User: What is the target?

Advisor: It is a glyoxalase-like domain-containing protein from Pseudomonadota, possibly just one domain of it.

User: What is the site like? Here are the sequences.

Target: MYKGFKALVFATVFFATLFSNATQSKDVKMSGPAQNGVLIYSSNLPHLAEFYEQLFGMRVTRETQDFISLDRDGFNLIIHVPPFDIPQDSFSPIKLFLSVENMEATREKAVNLGGKAFDGEWANPIFKVSNIADREGNHIQIREFKNPNKGL

Starting minibinder: SEVEEILEAALKFFQLDEDDVEEYYALASPGEMSYSFFLKMKDDSGKTVYILLILFYDPEENELYLDEIVF

The two are predicted to dock like this:
């Protein structure tokens, strides 16, 4: 694990190359962010992943020493090691993410239903995201894809 | 370093202001082409936001992909 404070210049050229014509994406198995899913922090990735595989028939789509990703019918489960240098209450052990057709309308309706819409909106070429909470304060990332995936 | 270069490229792609990043922690697994970043950021009101950013980087193809980003 690395702790760093940044410097900038060469990463810009590298990133632009990857997302331009030169990004000759040959790896179709890298499909990008899922429409809907959940992040679970765990210190025992294989043990927890096996539970979801065997009970729910979820399929492992990626496995590294730091996380295991599983899928079932387009629902993504990410089991990731927790950050060990950050206080435990700074990260929810479970984080739901859901795609929506309209972020602002969803945020307004969430408040009308007794939830909360938190400050902060982030946008990138794939989607824009923001956070809401339900009636009990559970955090939900909502994501509005710029090119909605048909059938996922 | 390669880790820093990957993070800088991702911040630009995600349009995250580098000046808002207070600190980060990286879990780098180059042999697995996997890089996880835990970003500690401040929003416009000064509130701390934590972001998990998971990237796949293939150095032979010079390709960087978003695996997932969770706020």
């Amino acid at each position: 694990m690395y702790k760093g404070f940044k410097a900038l210049v060469f990463a810009t050229v590298f990133f632009a190359t990857l997302f331009s014509n030169a990004t000759q994406s040959k790896d179709v198995k890298m499909s990008g962010p899922a429409q809907n899913g959940v992040l679970i922090y765990s210190s025992n990735l294989p043990h927890l992943a096996e539970f979801y595989e065997q009970l729910f028939g979820m399929r492992v789509t990626r496995e590294t020493q730091d996380f295991i990703s599983l899928d079932r019918d387009g629902f993504n489960l990410i089991i990731h090691v927790p950050p060990f240098d950050i206080p435990q209450d700074s990260f929810s052990p479970i984080k739901l993410f859901l795609s929506v057709e309209n972020m602002e309308a969803t945020r307004e309706k969430a408040v009308n239903l007794g939830g909360k819409a938190f400050d902060g909106e982030w946008a990138n070429p794939i989607f824009k995201v923001s956070n809401i909470a339900d009636r009990e304060g559970n955090h939900i990332q909502i994501r509005e894809f710029k090119n909605p995936n048909k059938g996922l | 370093s390669e880790v820093e270069e990957i993070l800088e490229a991702a911040l630009k792609f995600f349009q995250l202001d580098e000046d808002d990043v207070e600190e980060y922690y990286a879990l780098a697994s180059p042999g697995e082409m996997s890089y996880s970043f835990f970003l500690k950021m401040k929003d416009d009101s000064g509130k701390t936001v934590y972001i998990l950013l998971i990237l796949f980087y293939d150095p032979e193809e010079n390709e960087l992909y978003l695996d997932e980003i969770v706020f």

Advisor: The binder, a helix and four strands, meets a sheet surface bearing the target's Leu39, Tyr41, Phe67 and His80, with Arg62 and Arg143 offering positive charges. All structures and binding changes here are computed from predicted interfaces, not measured. Substitutions always refer to the binder, and the residues they contact belong to the target.

User: Phe13 rests on target Phe15, Pro125 and Ile126, and Ser29 hydrogen-bonds to Gln65 and Asp66. Would Phe13Lys/Ser29Arg hurt binding?

Advisor: No, it is predicted to help, and this becomes the working design. The binder shifts, Lys13 only grazes Pro125, and Arg29 forms a salt bridge with Asp66. That charge pairing may contribute, though neither substitution is tested alone.

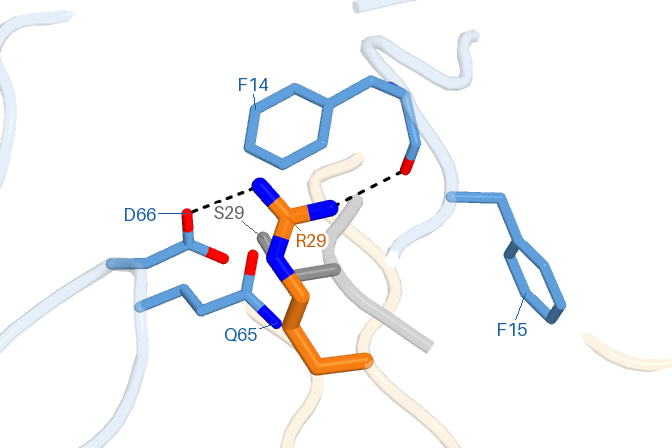
Ser29Arg near target Gln65 and Asp66, with the old side chain gray, the new one orange and the target blue. In every panel, a dashed line is a polar contact in that particular model; the text goes by what most predictions agree on, which may be fewer bonds.

User: Ala26 brushes target Tyr2, Thr12 and Val13, while Tyr50 lies against Ile86 and Ser90. Determine whether binding rises after Ala26Met/Tyr50Gln.

Advisor: No, predicted binding falls sharply. The pose moves, Met26 makes a backbone hydrogen bond with Ala7, and Gln50 has no lasting contact. Losing the ring's nonpolar packing may be costly.

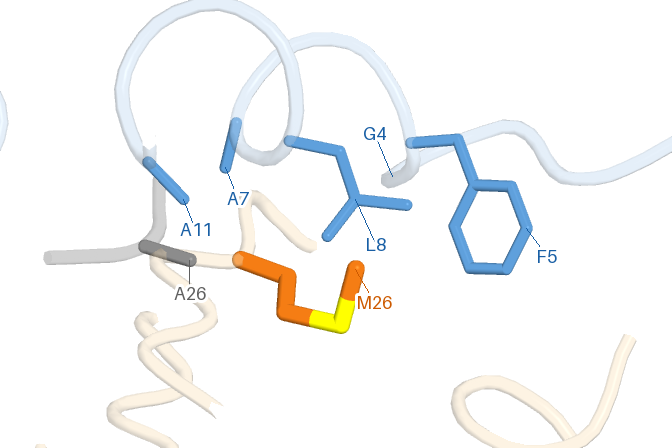
Ala26Met near target Phe5, Ala7 and Leu8.

User: Arg29 pairs with target Asp66, Asp67 pairs with Arg62 and touches Met30, and Val70 meets Leu39 and Lys95. Is binding worse or better with Arg29Gln/Asp67Glu/Val70Ile?

Advisor: Better, the model predicts, so all three carry forward. Gln29 trades the salt bridge for a hydrogen bond to Gln65, Glu67 keeps Arg62 and reaches Phe67, and Ile70 adds Phe97. The longer side chains at 67 and 70 plausibly fill the interface better.

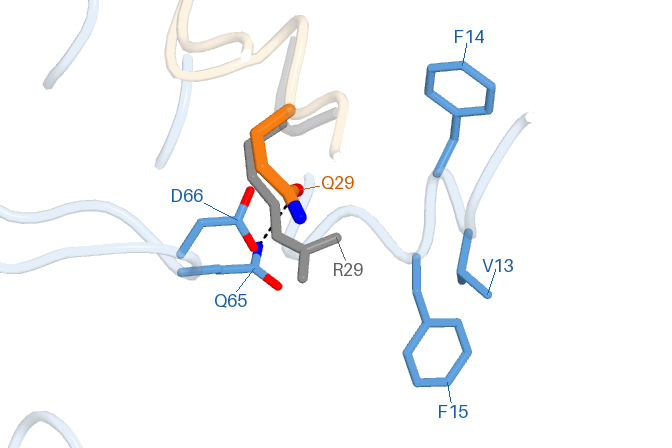
Arg29Gln beside target Gln65 and Asp66.

User: Lys13 grazes target Pro125, and Pro30 and Met33 have no stable contacts. Would Lys13His/Pro30Val/Met33Lys weaken binding?

Advisor: Yes, it's predicted to. The binder shifts, but contacts at these positions are unchanged and don't explain the loss.

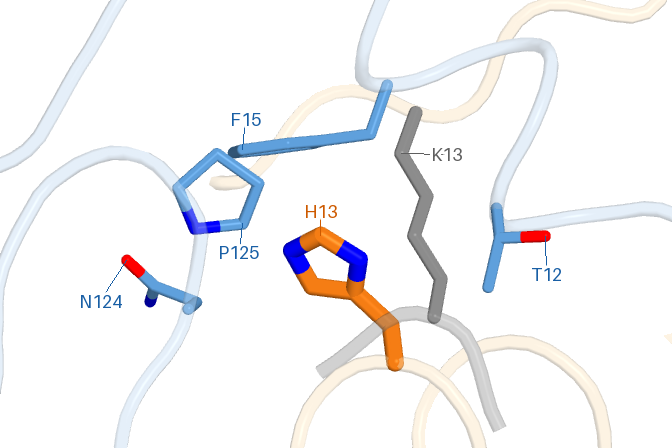
Lys13His near target Asn124 and Pro125, with the old binder overlaid on the new pose.

User: Ser34 touches target Thr64, Leu52 sits on Leu39, Tyr41 and His80, and Ile54 on Phe67 and His80. Does binding rise after Ser34Thr/Leu52Gln/Ile54Leu?

Advisor: No, computed binding drops steeply. Thr34 moves to Phe67, Leu54 keeps the same partners, and Gln52 hydrogen-bonds to Tyr41 and His80 but loses Leu39. Those bonds probably don't repay burying a polar amide in place of leucine.

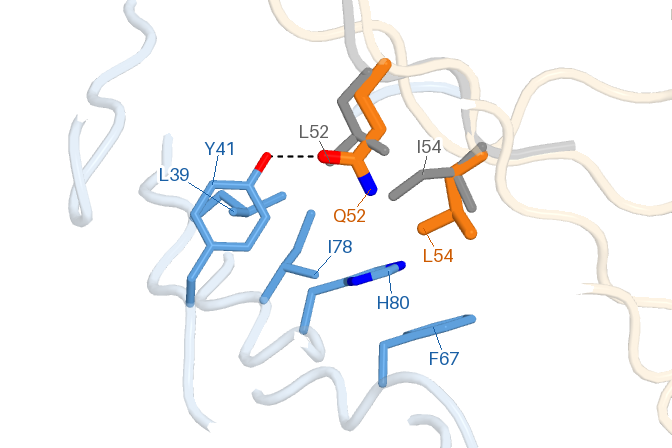
Leu52Gln and Ile54Leu by target Leu39, Tyr41, Phe67 and His80.

User: Val21 touches target Phe5, Glu32 meets Thr64 and the Gln65 backbone, and Tyr50 covers Ile86 and Phe91. Is Val21Thr/Glu32Asp/Tyr50Leu worse or better?

Advisor: Most likely neither, so the working design stays. Thr21 loses Phe5, Asp32 preserves both contacts, and Leu50 settles on Pro83. Position 50 seems to tolerate another hydrophobic side chain.

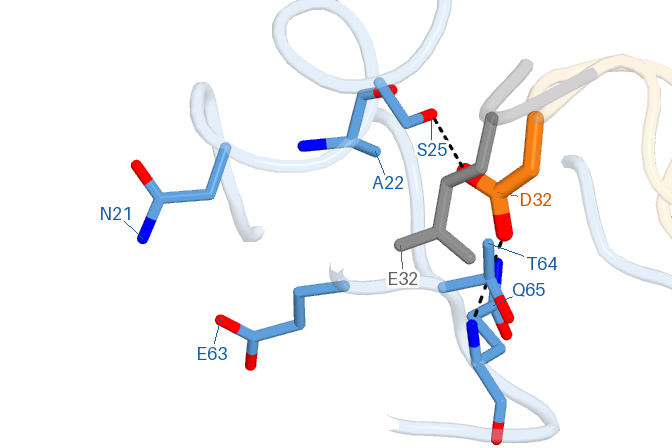
Glu32Asp beside target Thr64 and Gln65.

User: Phe38 nestles among target Tyr41, His80, Pro82 and Pro83, and Ile54 meets Phe67 and His80. Would Phe38Asp/Ile54Val hurt?

Advisor: Yes, badly, by prediction: no reliable bound arrangement emerges. Putting a charge among those rings while shortening Ile54 probably undermines the hydrophobic center.

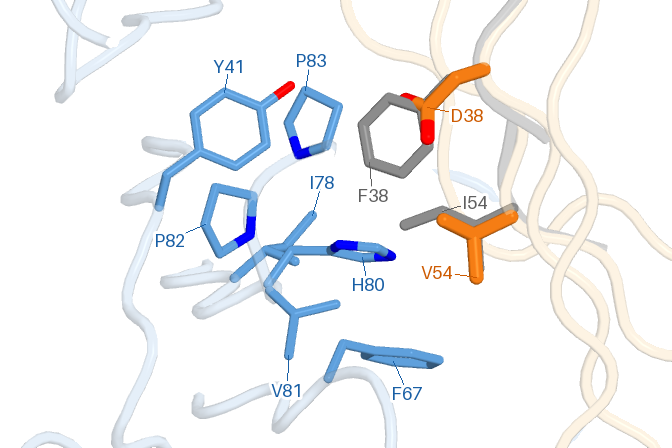
Phe38Asp and Ile54Val overlaid on the earlier pose, near target Tyr41, Phe67, His80 and Pro83.

User: Binder Phe14 skims target residues 123 to 126, Met33 has no regular partner, and Glu68 touches Pro33 and Ile78 and pairs with Arg143. Determine whether binding rises after Phe14Arg/Met33Asn/Glu68Ser.

Advisor: No, it is predicted to plunge, and the binder cannot be placed with confidence. Removing the acid facing Arg143 is one possible cause.

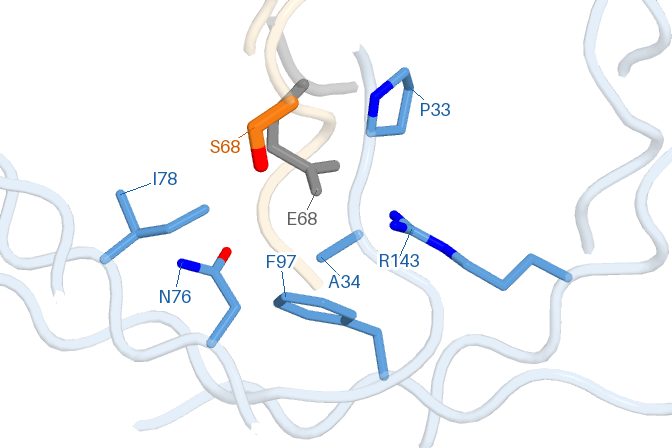
Glu68Ser overlaid on the earlier pose, near target Pro33, Ile78 and Arg143.

User: Tyr24 leans on target Phe5, Val49 grazes Trp122, and Tyr65 touches Met30. Does binding get worse or better with Tyr24Phe/Val49Ala/Tyr65Ser?

Advisor: Worse, most likely. Phe24 and Ala49 keep their contacts, but Ser65 loses Met30, perhaps being too short to reach it.

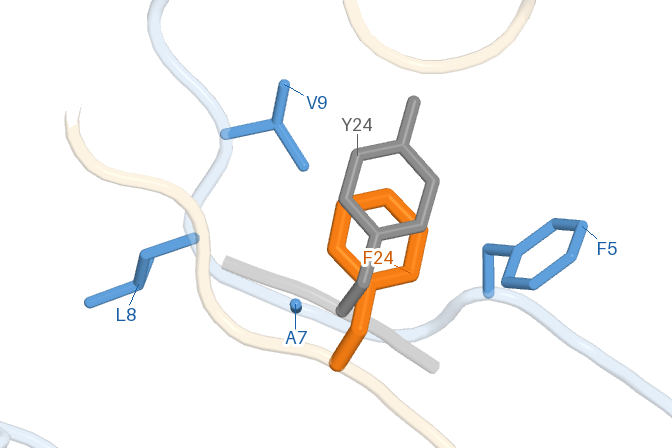
Tyr24Phe beside target Phe5.

User: Glu18 brushes target Phe5, Glu23 has no steady partner, and Glu68 pairs with Arg143. Would Glu18Pro/Glu23Arg/Glu68Lys hurt binding?

Advisor: Yes, a large loss is predicted, with no dependable pose. Lys68 could repel Arg143, although the proline and the other charge reversal may also matter.

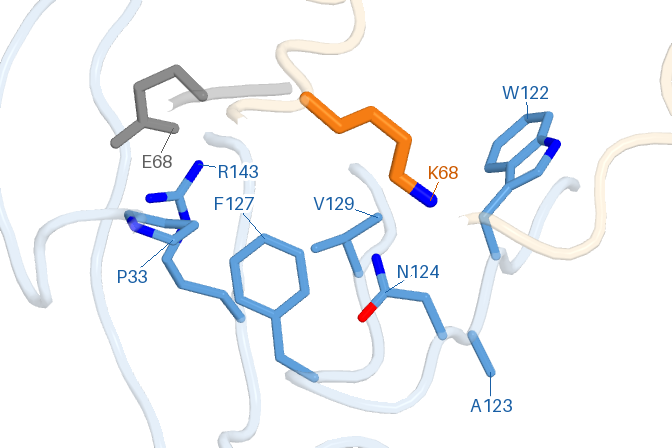
Glu68Lys overlaid on the earlier pose, near target Pro33, Phe127 and Arg143.

User: Lys13 just reaches target Pro125, and Tyr57 makes no lasting contact. Does binding rise after Lys13Phe/Tyr57Leu?

Advisor: No, modelled binding falls. Phe13 packs against Val28, Pro125 and Ile126, and Leu57 stays free. The binder shifts and its Leu66 loses Ile126 and Phe127, which may outweigh the gain.

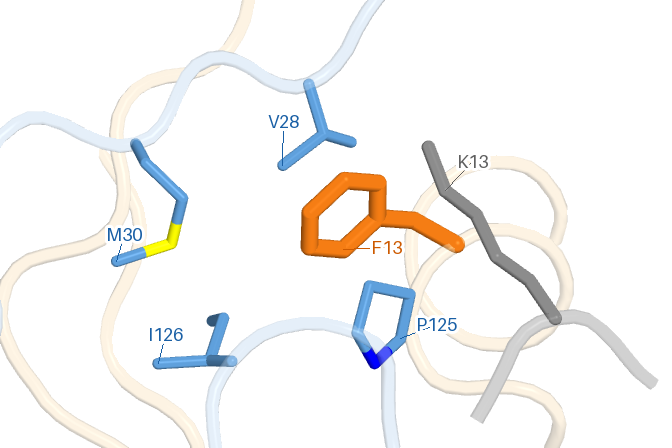
Lys13Phe near target Val28, Pro125 and Ile126.

User: Val21 touches target Phe5, Phe38 meets Tyr41, His80 and two prolines, and Glu67 meets Arg62 and Phe67. Is Val21Ile/Phe38Leu/Glu67Leu worse or better?

Advisor: Much worse, the model predicts. Ile21 loses Phe5, Leu38 leaves Tyr41 and His80 for Pro83, Phe84 and Ile86, and Leu67 touches Arg62 without a salt bridge. Hydrophobicity alone apparently cannot replace both the ring and the charge.

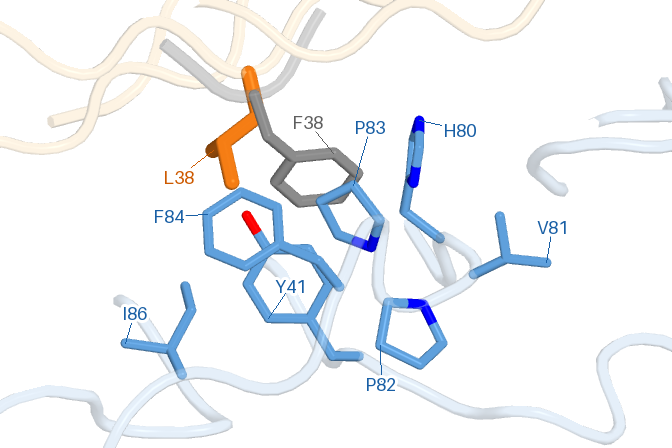
Phe38Leu among target Tyr41, His80, Pro83, Phe84 and Ile86.

User: Leu7 skims target Phe5, Glu22 has no stable contact, and Glu32 meets Thr64 and Gln65. Would Leu7Pro/Glu22Ser/Glu32Asp hurt?

Advisor: Yes, it's predicted to hurt greatly. The pose shifts, with Pro7 and Ser22 making no firm contact. Asp32 keeps its partners and was tolerated earlier, so proline disrupting the binder's helix is the likelier cause.

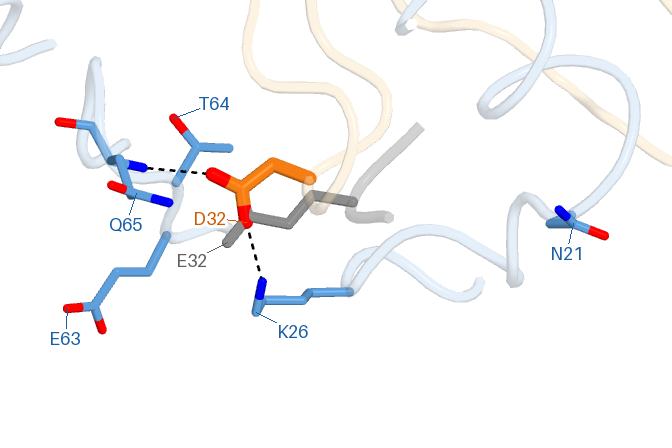
Glu32Asp near target Glu63, Thr64 and Gln65.

User: Phe56 rests on target Met30 and Arg62, and Leu66 on Pro33, Ile126 and Phe127. Determine whether binding rises after Phe56Leu/Leu66Val.

Advisor: No, it is expected to fall. The binder shifts, and while Leu56 keeps both partners, Val66 retains only Pro33, suggesting that valine lacks the reach.

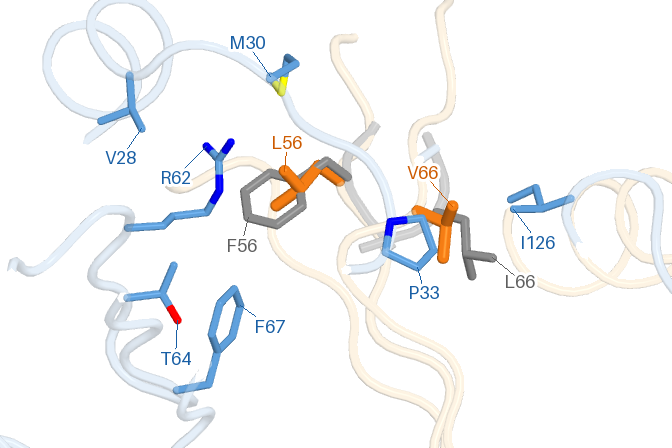
Phe56Leu and Leu66Val near target Met30, Pro33, Arg62 and Ile126.

User: Glu68 meets target Pro33, Ile78 and Arg143. Phe71 touches Trp122 and Val129, and its backbone bonds to Lys95. Is binding worse or better with Glu68Ile/Phe71His?

Advisor: Better, most likely, and this becomes the working design. Ile68 packs against Phe127 and bonds to Arg143 through its backbone, while His71 hydrogen-bonds to Tyr41 and touches Phe91. The binder's last strand appears to slide by one residue, letting Glu67 take over the Arg143 salt bridge, which may be why Glu68 can now go. The binder's helix also gains contacts with target Thr12, Phe15 and Phe19.

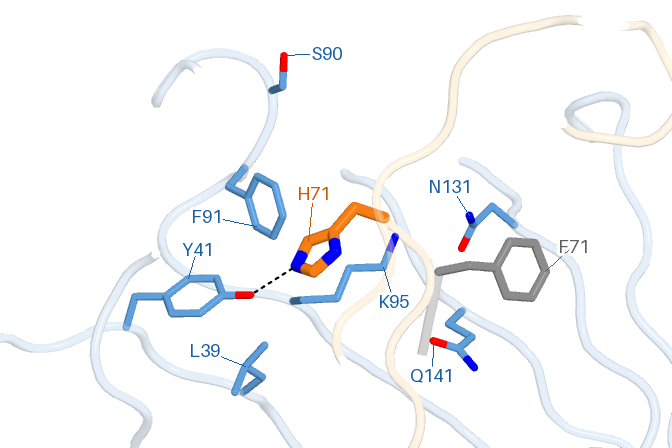
Phe71His near target Tyr41, Phe91 and Lys95.

User: Leu66 now sits on target Phe19 and Met30 and pairs backbones with Ser31. Glu67 meets Pro33, Ala34, Ile78 and Arg143. Would Leu66Ala/Glu67Leu hurt?

Advisor: Yes, severely, according to the prediction. The pose moves, leaving Ala66 only brushing Pro33 and Phe127, and Leu67 brushing Ile78 and Arg143. Losing packing, backbone pairing and the salt bridge together probably loosens the strand.

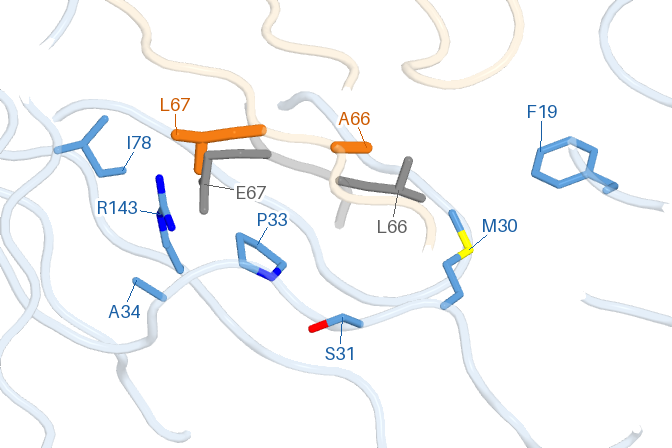
Leu66Ala and Glu67Leu near target Phe19, Met30, Ile78 and Arg143.

User: Leu66 has those same partners, and His71 meets target Tyr41 and Phe91. Does binding rise after Leu66Val/His71Phe?

Advisor: No, predicted binding falls. Val66 keeps Phe19 and Ser31 but loses Met30. Phe71 packs against Leu39, Tyr41 and Lys95 without histidine's hydrogen bond. Either loss could be responsible.

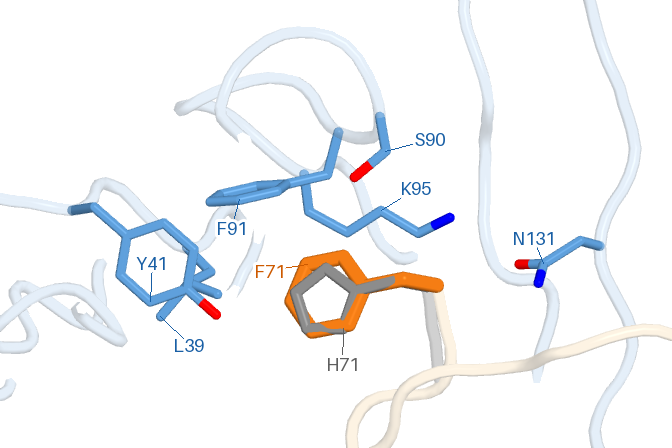
His71Phe near target Leu39, Tyr41 and Lys95.

User: Tyr57 lies on target Phe14, and Asn62 touches Val28 and bonds to the backbones of Asp27 and Lys29. Is Tyr57Arg/Asn62Trp worse or better?

Advisor: Worse, by prediction. The binder shifts, Arg57 swaps Phe14 for a hydrogen bond to Leu18's backbone, and Trp62 keeps only the Lys29 pairing. Tryptophan may be too bulky for this strand edge.

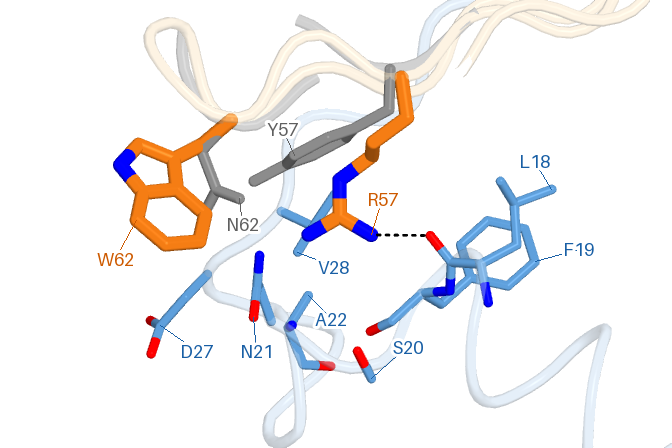
Tyr57Arg and Asn62Trp near target Leu18, Asp27 and Val28.

User: Which design is best overall, and what does this target want?

Advisor: The best carries Phe13Lys/Ser29Gln/Asp67Glu/Glu68Ile/Val70Ile/Phe71His. It has a confidently modelled interface and is predicted to bind far better than the start.

Final binder: SEVEEILEAALKKFQLDEDDVEEYYALAQPGEMSYSFFLKMKDDSGKTVYILLILFYDPEENELYLEIIIH

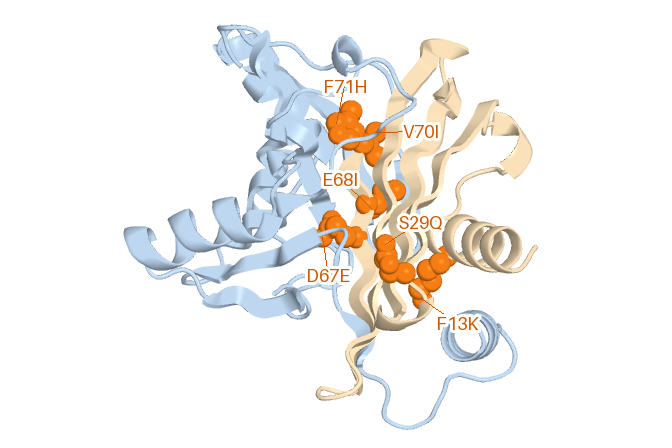
The final complex, with the target pale blue, the binder pale orange and the changed side chains as orange spheres.

Because substitutions come in groups, individual roles are inferred. The predictions favor a hydrophobic center, with binder Phe38, Leu52 and Ile54 covering target Tyr41, His80, Leu39 and Phe67, and a sizable hydrophobic residue at 50. Along the binder's last strand, they favor Asn62 by the target's backbone, leucine at 66, an acid facing Arg143 (here Glu67), isoleucines at 68 and 70, and His71 bonding to Tyr41. At the rim, binder Gln29 and an acid at 32 suit target Gln65. The predictions argue against polar or charged side chains in the center, shortening Leu66, leaving Arg143 without an acidic partner, and putting proline in the binder's helix.